A minibinder against a DinB family protein

The starting design is a 65-residue minibinder that lays its third helix against a helix of its target, a DinB family protein from Pseudomonadota. All structures here are computed, so every effect on binding is a prediction rather than a measurement.

Target sequence: MRDLILENLKTRFAAYDDLALELDDTALDARIDVPKHKSLKEHLWCVVGARESYAKALKAGAWQGFACSMTALSTDDFKTALKSSAVGVVNTANAVQDWTEEHDRLLATLSEHEVMHEGQIIRHVYAVNGGLPPSWKWA

Starting design: SPKRIFLFGEEVELSEEEKYYLDRLEEAGDDEEAQRRILEEAKKGTDLRIYLKILRIAAALYLPF

Predicted structure:
Amino acid sequence: MRDLILENLKTRFAAYDDLALELDDTALDARIDVPKHKSLKEHLWCVVGARESYAKALKAGAWQGFACSMTALSTDDFKTALKSSAVGVVNTANAVQDWTEEHDRLLATLSEHEVMHEGQIIRHVYAVNGGLPPSWKWA
Amino acid sequence: SPKRIFLFGEEVELSEEEKYYLDRLEEAGDDEEAQRRILEEAKKGTDLRIYLKILRIAAALYLPF
């Protein structure tokens, strides 16, 4: 299951990178009128933090808690953090020698987290801008 | 047979299975318990790739969370 789940994640990681290429600092602070809805900045902070935290969990073989390394939250900071956190997931998952069912569960849960935020981000971007970045692909 | 729908300015092809779960999520409206139950059914009843596509679209269209 490792390689199958990673291939799906890499596709989503690429979609996030494409989405980030068209963002600016104003878009990051925008909110929409939906209960519990995060700003785009809060969504992306959570995405980076989850990737980092699930990479740590894969190395340990068990959940170790959530933490996000980001301190500066500009558009350029997120572009960099999205790329580096994606590399971190792939490298860490490939380094696990004794892949177990718990590793499958951790990686699948990260995949769910990725696509949940992606959907919310797209709803947000469309509501605020009236369109999506030209480089972003739904498929 | 595949179905095509229009999502945020892009045409998306859905399998019969994907459309089935997405229609049920739309019918659930704002009922979060029903939404979660339908998603759990999809998670158990489809392969991971199909489930994640359903979840991505649902999060964009229907889910409040």

Binder residues Tyr51, Leu52, Leu55, Arg56, Ala59 and Ala60 follow the target helix from Ser111 to Arg123. The binder's first two strands meet Trp138 in a target loop, its tail rests on target Met116, and Lys43 in its second helix forms a salt bridge with target Glu112. This design is the initial running best, to which substitutions are applied.

The first design combines Leu52→Phe and Arg56→Pro, and by the model it is far less likely to bind. Leu52 normally lies against target Ser111, Glu112 and Val115, while Arg56 hydrogen-bonds to the backbone of target Trp138. The variant cannot be placed reliably. Proline may disrupt the binding helix, though the bulkier phenylalanine could also contribute.

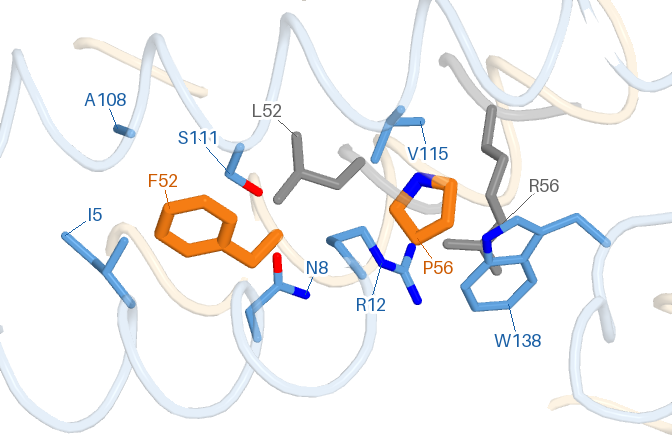
Arg56→Pro and Leu52→Phe near target Arg12, Val115 and Trp138, with old side chains gray, new ones orange and target residues blue. Here and below, any dashes link polar atoms that lie close in one sampled model; the text follows the consensus of the predictions, so the two can differ.

With Leu55→Pro and Ala60→Ile, predicted binding is again far less likely. In the running best, Leu55 covers target Glu112, Val115 and Met116, and Ala60 sits against target Gly119 and Trp138. No dependable arrangement emerges, plausibly because proline breaks the helix's hydrogen bonding and isoleucine crowds a close approach.

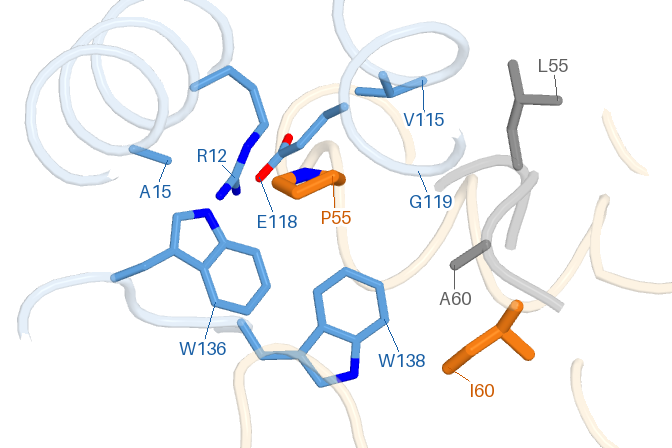
Leu55→Pro and Ala60→Ile laid onto the earlier pose, near target Val115, Gly119 and Trp138.

Ala60→Leu and Tyr62→Met make the design far less likely to bind, by the model. Leucine reaches target Ile122, but the backbone hydrogen bond from position 60 to target Arg123 disappears, as does the bond from binder Arg56 to target Trp138. Tyr62 only grazes the target and methionine makes no lasting contact, so crowding at 60 seems the likelier cause.

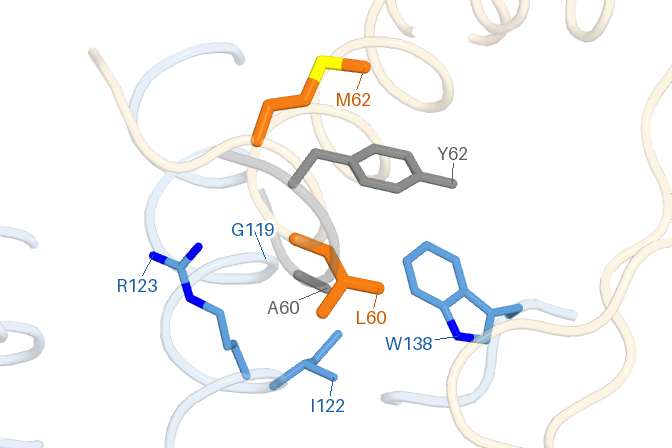
Ala60→Leu and Tyr62→Met beside target Gly119, Ile122, Arg123 and Trp138.

The model finds a design with Leu55→Asn and Leu61→Glu far less likely to bind. Its placement is uncertain. Asparagine puts a polar amide where leucine meets target Val115 and Met116, probably a poor exchange, although the new charge at the more peripheral position 61 may share the blame.

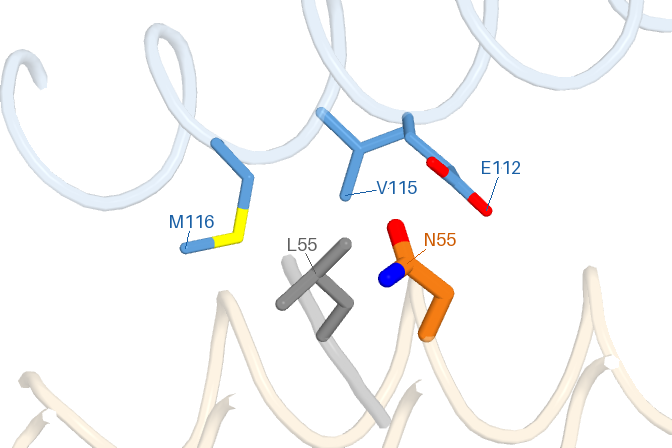
Leu55→Asn with target Glu112, Val115 and Met116.

Leu52→Asn with Phe65→Leu is about as likely to bind as the running best, by the model, and is not kept. Asn52 still touches target Val115 and adds a hydrogen bond to target Asn8, perhaps offsetting lost nonpolar contact. In the binder's tail, residue 65 moves from target Met116 to Arg123.

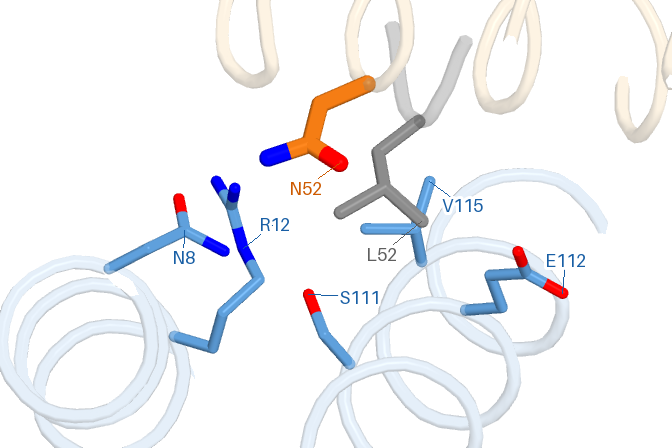
Leu52→Asn among target Asn8, Ser111, Glu112 and Val115.

Pairing Tyr51→Asp with Leu61→Tyr makes binding less likely in the model. The ring that rests on target Glu112 gives way to a carboxylate, and the neighboring negative charges probably repel. The new Tyr61 merely brushes target Arg123 and Tyr126.

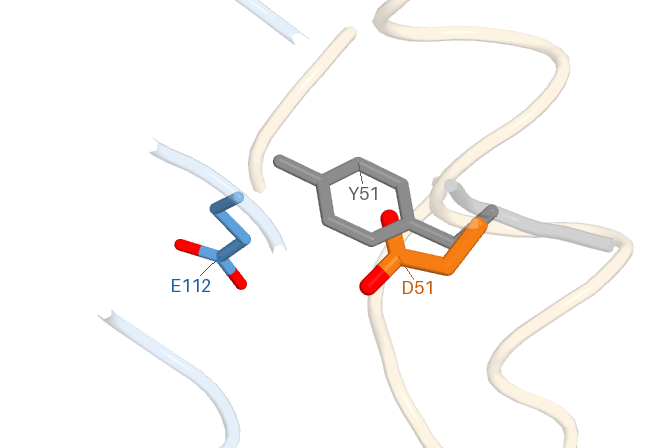
Tyr51→Asp beside target Glu112.

A design carrying Leu48→Val and Tyr62→Trp is less likely to bind, by the model. The shorter valine touches target Leu4 instead of Ile5, while tryptophan, like tyrosine, scarcely reaches target Arg123. Reduced reach at 48 may matter, but these small shifts do not clearly explain the decline.

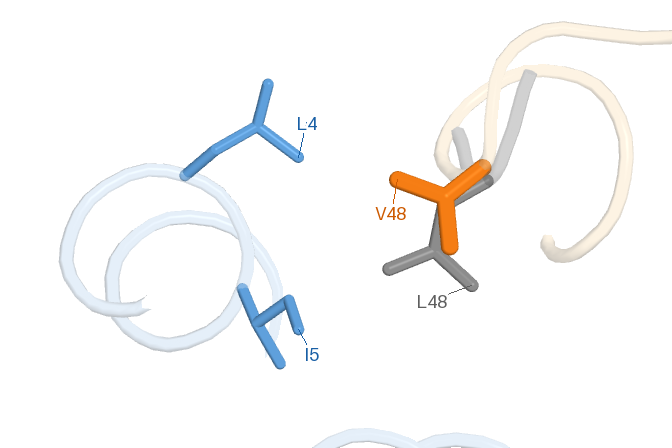
Leu48→Val near target Leu4 and Ile5.

After Leu55→Glu and Leu63→Ala, the model rates binding far less likely. It settles on no trustworthy complex. In the old arrangement, glutamate would face the target's nonpolar Val115 and Met116 and its like-charged Glu112. Alanine would also remove most of the side chain with which Leu63 meets target Met116.

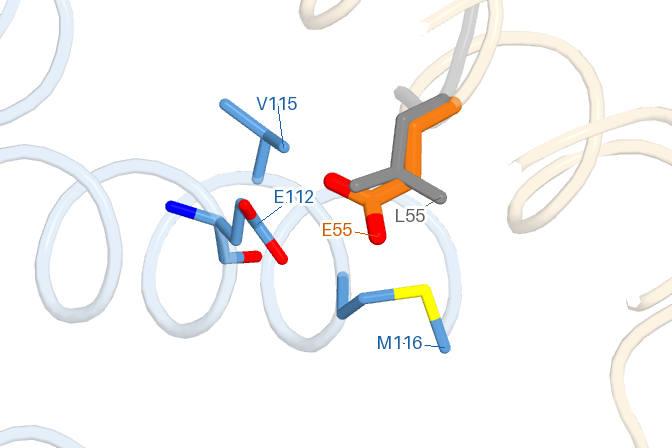
Leu55→Glu laid onto the earlier pose, with target Glu112, Val115 and Met116.

Tyr51→His and Ala59→Thr leave the predicted likelihood of binding about the same, and neither is carried forward. Histidine hydrogen-bonds to target Glu112, replacing tyrosine's packing. Threonine keeps contact with target Met116 and Gly119 and reaches Gln120, but loses the backbone hydrogen bond to target Arg123. Gains and losses may cancel.

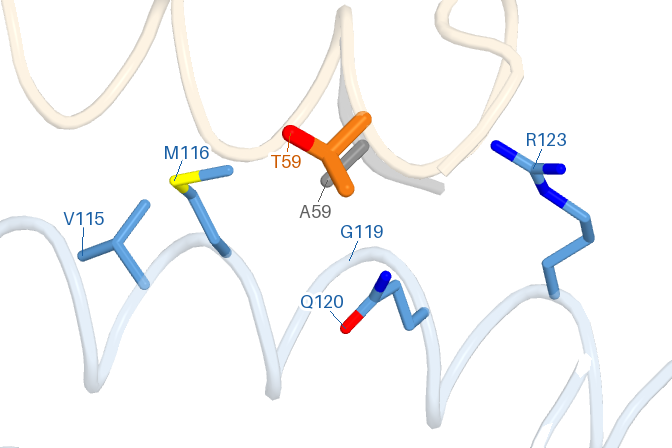
Ala59→Thr beside target Met116, Gly119, Gln120 and Arg123.

With Ala60→Ser and Leu61→Thr, the design is less likely to bind, by the model. Serine stays against target Gly119 and Trp138, but its backbone no longer bonds to target Arg123, which residue 61 still only skims. Even a small polar group may be unwelcome at 60, or threonine may weaken the helix.

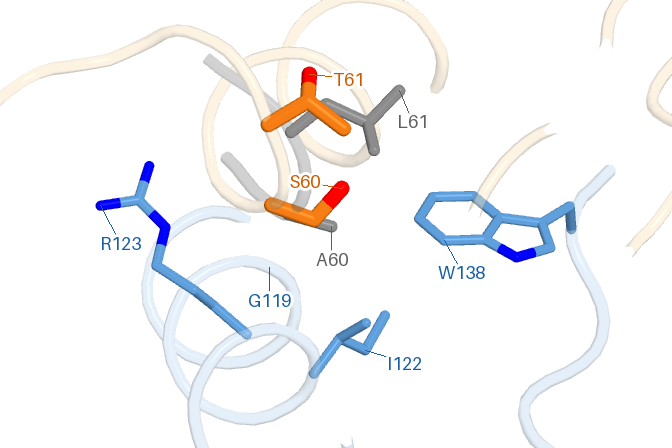
Ala60→Ser and Leu61→Thr near target Gly119, Ile122, Arg123 and Trp138.

Ile57→Tyr together with Ala58→Lys makes modeled binding far less likely. Ile57 ordinarily leans on target Trp138, while Ala58 hardly meets the target. The variant has no reliable placement, so it is only a guess that the larger side chains disturb the binder's fold or its fit around that tryptophan.

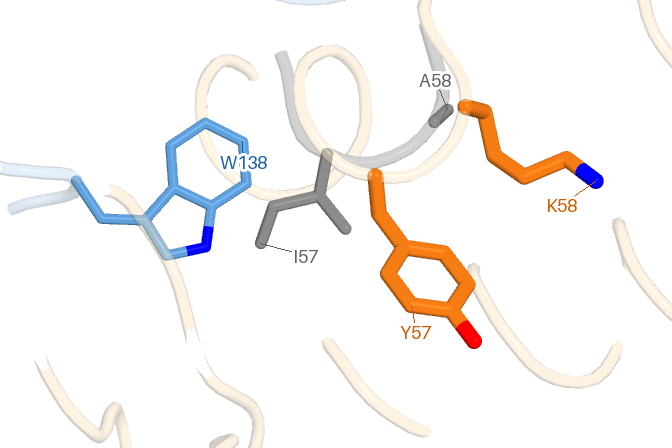
Ile57→Tyr and Ala58→Lys laid onto the earlier pose, with target Trp138.

The design with Leu7→Gln and Arg49→Ala is about equally likely to bind, by the model, so the starting design remains the running best. Glutamine gives up leucine's contact with target Trp138, and alanine drops a glancing touch on target Leu4. Neither original side chain appears essential.

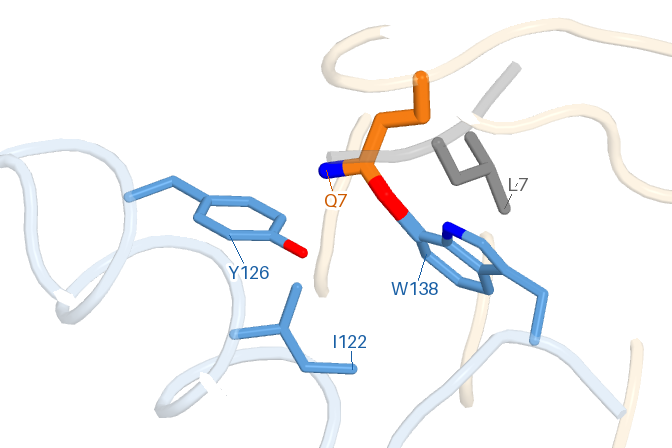
Leu7→Gln near target Ile122, Tyr126 and Trp138.

Gly9→Asn and Leu52→Ser yield a design predicted to be less likely to bind. Like asparagine earlier, Ser52 hydrogen-bonds to target Asn8, but it loses touch with target Val115, suggesting that the bond alone is insufficient. Asn9 makes no steady contact, though replacing a loop glycine could carry its own cost.

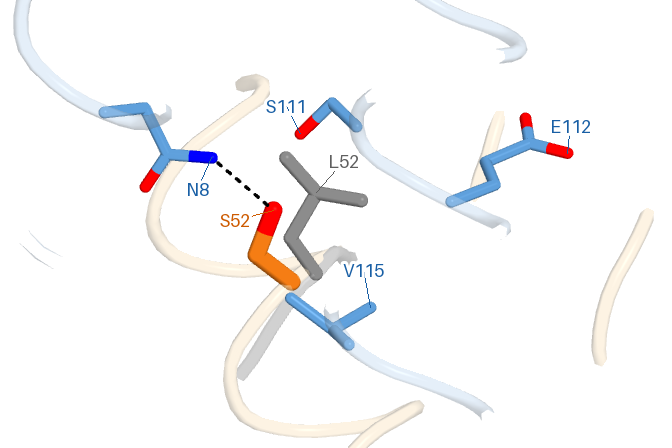
Leu52→Ser among target Asn8, Ser111, Glu112 and Val115.

With Ala59→Phe and Tyr62→Phe, the design is more likely to bind, by the model, and becomes the running best. Phe59 spreads over target Met116, Gly119 and Gln120, where glycine's lack of a side chain plausibly leaves room for a ring. Binder Leu55 and Phe65 release target Met116, and Phe65 shifts to target His37 and Arg123. Residue 62 stays marginal, making Phe59 the likelier contributor, although the two are not tested separately.

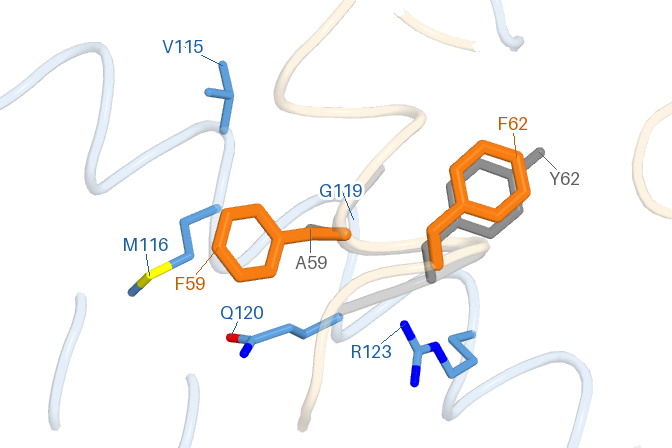
Ala59→Phe and Tyr62→Phe with target Met116, Gly119, Gln120 and Arg123.

On this new background, Lys53→Met and Phe65→Asp leave binding about as likely in the model and are set aside. Methionine just grazes target Trp138. Aspartate trades the ring's contacts with target Ile32, Val34, His37 and Arg123 for contact with target Lys36, suggesting an adaptable tail.

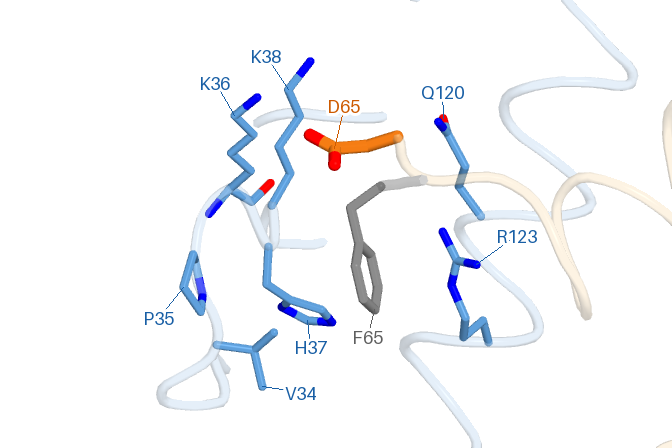
Phe65→Asp near target Val34, Lys36, His37 and Arg123.

Leu7→Ala and Leu48→Phe make binding more likely, by the model, and both join the running best. Where Leu48 only brushes target Ile5, phenylalanine lies against target Ile5, Ala108 and Ser111, apparently bridging two helices. Ala7 retains both contact and a backbone hydrogen bond with target Trp138. Binder Val12 and Ile57 now reach target Ala139, and Arg56 regains its bond to the Trp138 backbone. Either substitution, or both, could be responsible.

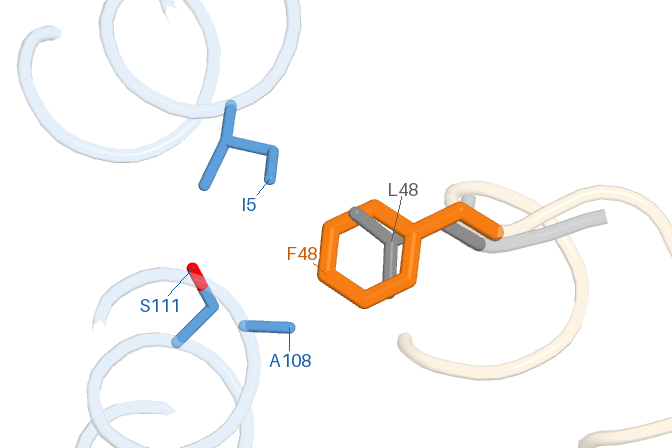
Leu48→Phe beside target Ile5, Ala108 and Ser111.

The combination of Ala7→Leu and Leu52→Tyr is far less likely to bind than the new running best, by the model. Tyrosine hydrogen-bonds to the backbone of target Ala108, but binder Phe48 loses its hold on Ala108 and Ser111, as though the rings compete for space. The restored Leu7 touches target Trp138 without the backbone hydrogen bond.

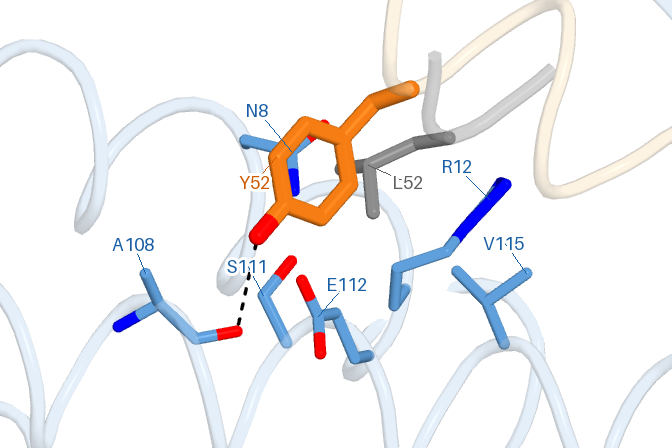
Leu52→Tyr among target Asn8, Ala108, Ser111 and Val115.

For Lys43→His with Leu61→Val, the prediction is that binding is far less likely. Histidine, shorter and mostly uncharged, forfeits the salt bridge to target Glu112. Valine preserves the contact that Leu61 now makes with target Trp138, yet binder Phe65 separates from target His37 and Arg123. The lost charge pair and the shifted tail may both count.

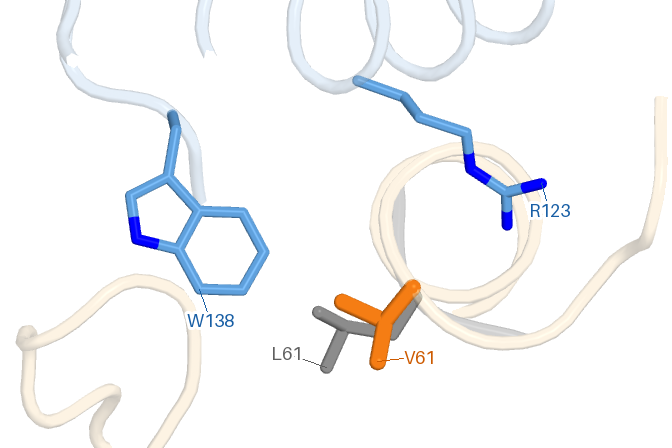
Leu61→Val near target Arg123 and Trp138.

Val12→Ile and Arg56→Lys give a design about as likely to bind, by the model, and the running best stands. Isoleucine still meets target Trp138. Lysine keeps the salt bridge to target Glu118 and the hydrogen bond to the backbone of target Lys137, though not that to Trp138. Either long, positive side chain seems to serve.

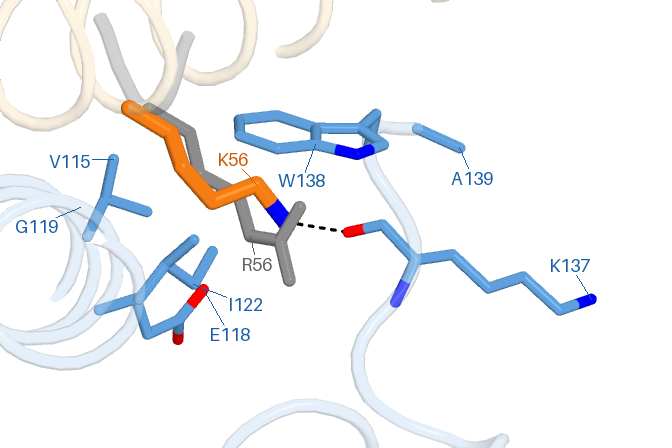
Arg56→Lys with target Val115, Glu118, Lys137 and Trp138.

The best design overall carries Leu7→Ala, Leu48→Phe, Ala59→Phe and Tyr62→Phe. By the model it is far more likely to bind than the starting design, and its interface is predicted with confidence.

Final design: SPKRIFAFGEEVELSEEEKYYLDRLEEAGDDEEAQRRILEEAKKGTDFRIYLKILRIAFALFLPF

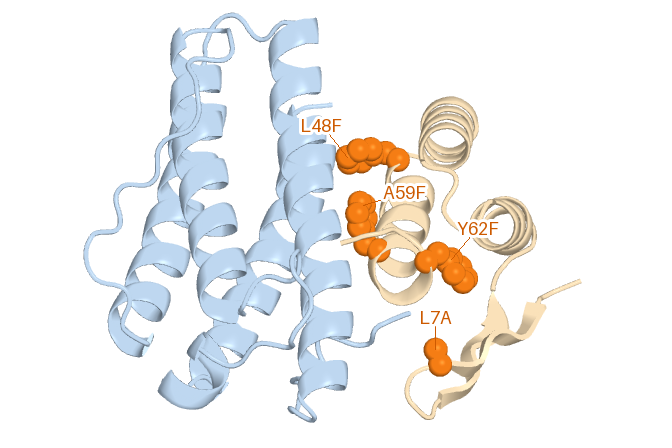
The whole final complex, with the target pale blue, the binder pale orange and side chains that differ from the start as orange spheres.

The predictions favor an unbroken binder helix with a largely nonpolar face along the target's Ser111 to Arg123 stretch. On that face they favor phenylalanine at 48, toward target Ile5 and Ala108, and at 59, over target Met116 and Gly119, although each arrives with a second substitution. Position 52 suits a medium side chain that reaches target Val115, position 55 suits leucine, and position 60 suits alanine, leaving the nearby backbone able to bond to target Arg123. Around this core, the favored pattern is positive side chains at 43 and 56 for target Glu112 and Glu118, and nonpolar ones at binder positions 5, 7, 8, 12, 57 and 61 around target Trp138 and Ala139. Binder positions 49, 53 and 65 appear tolerant.

Since all the evidence comes from paired substitutions, the cautions are inferences too. The predictions disfavor proline in the binding helix, polar residues at 55, a negative charge at 51, aromatic rings or serine at 52, larger or polar replacements for Ala60, added bulk at 57 and 58, and loss of the positive charge at 43.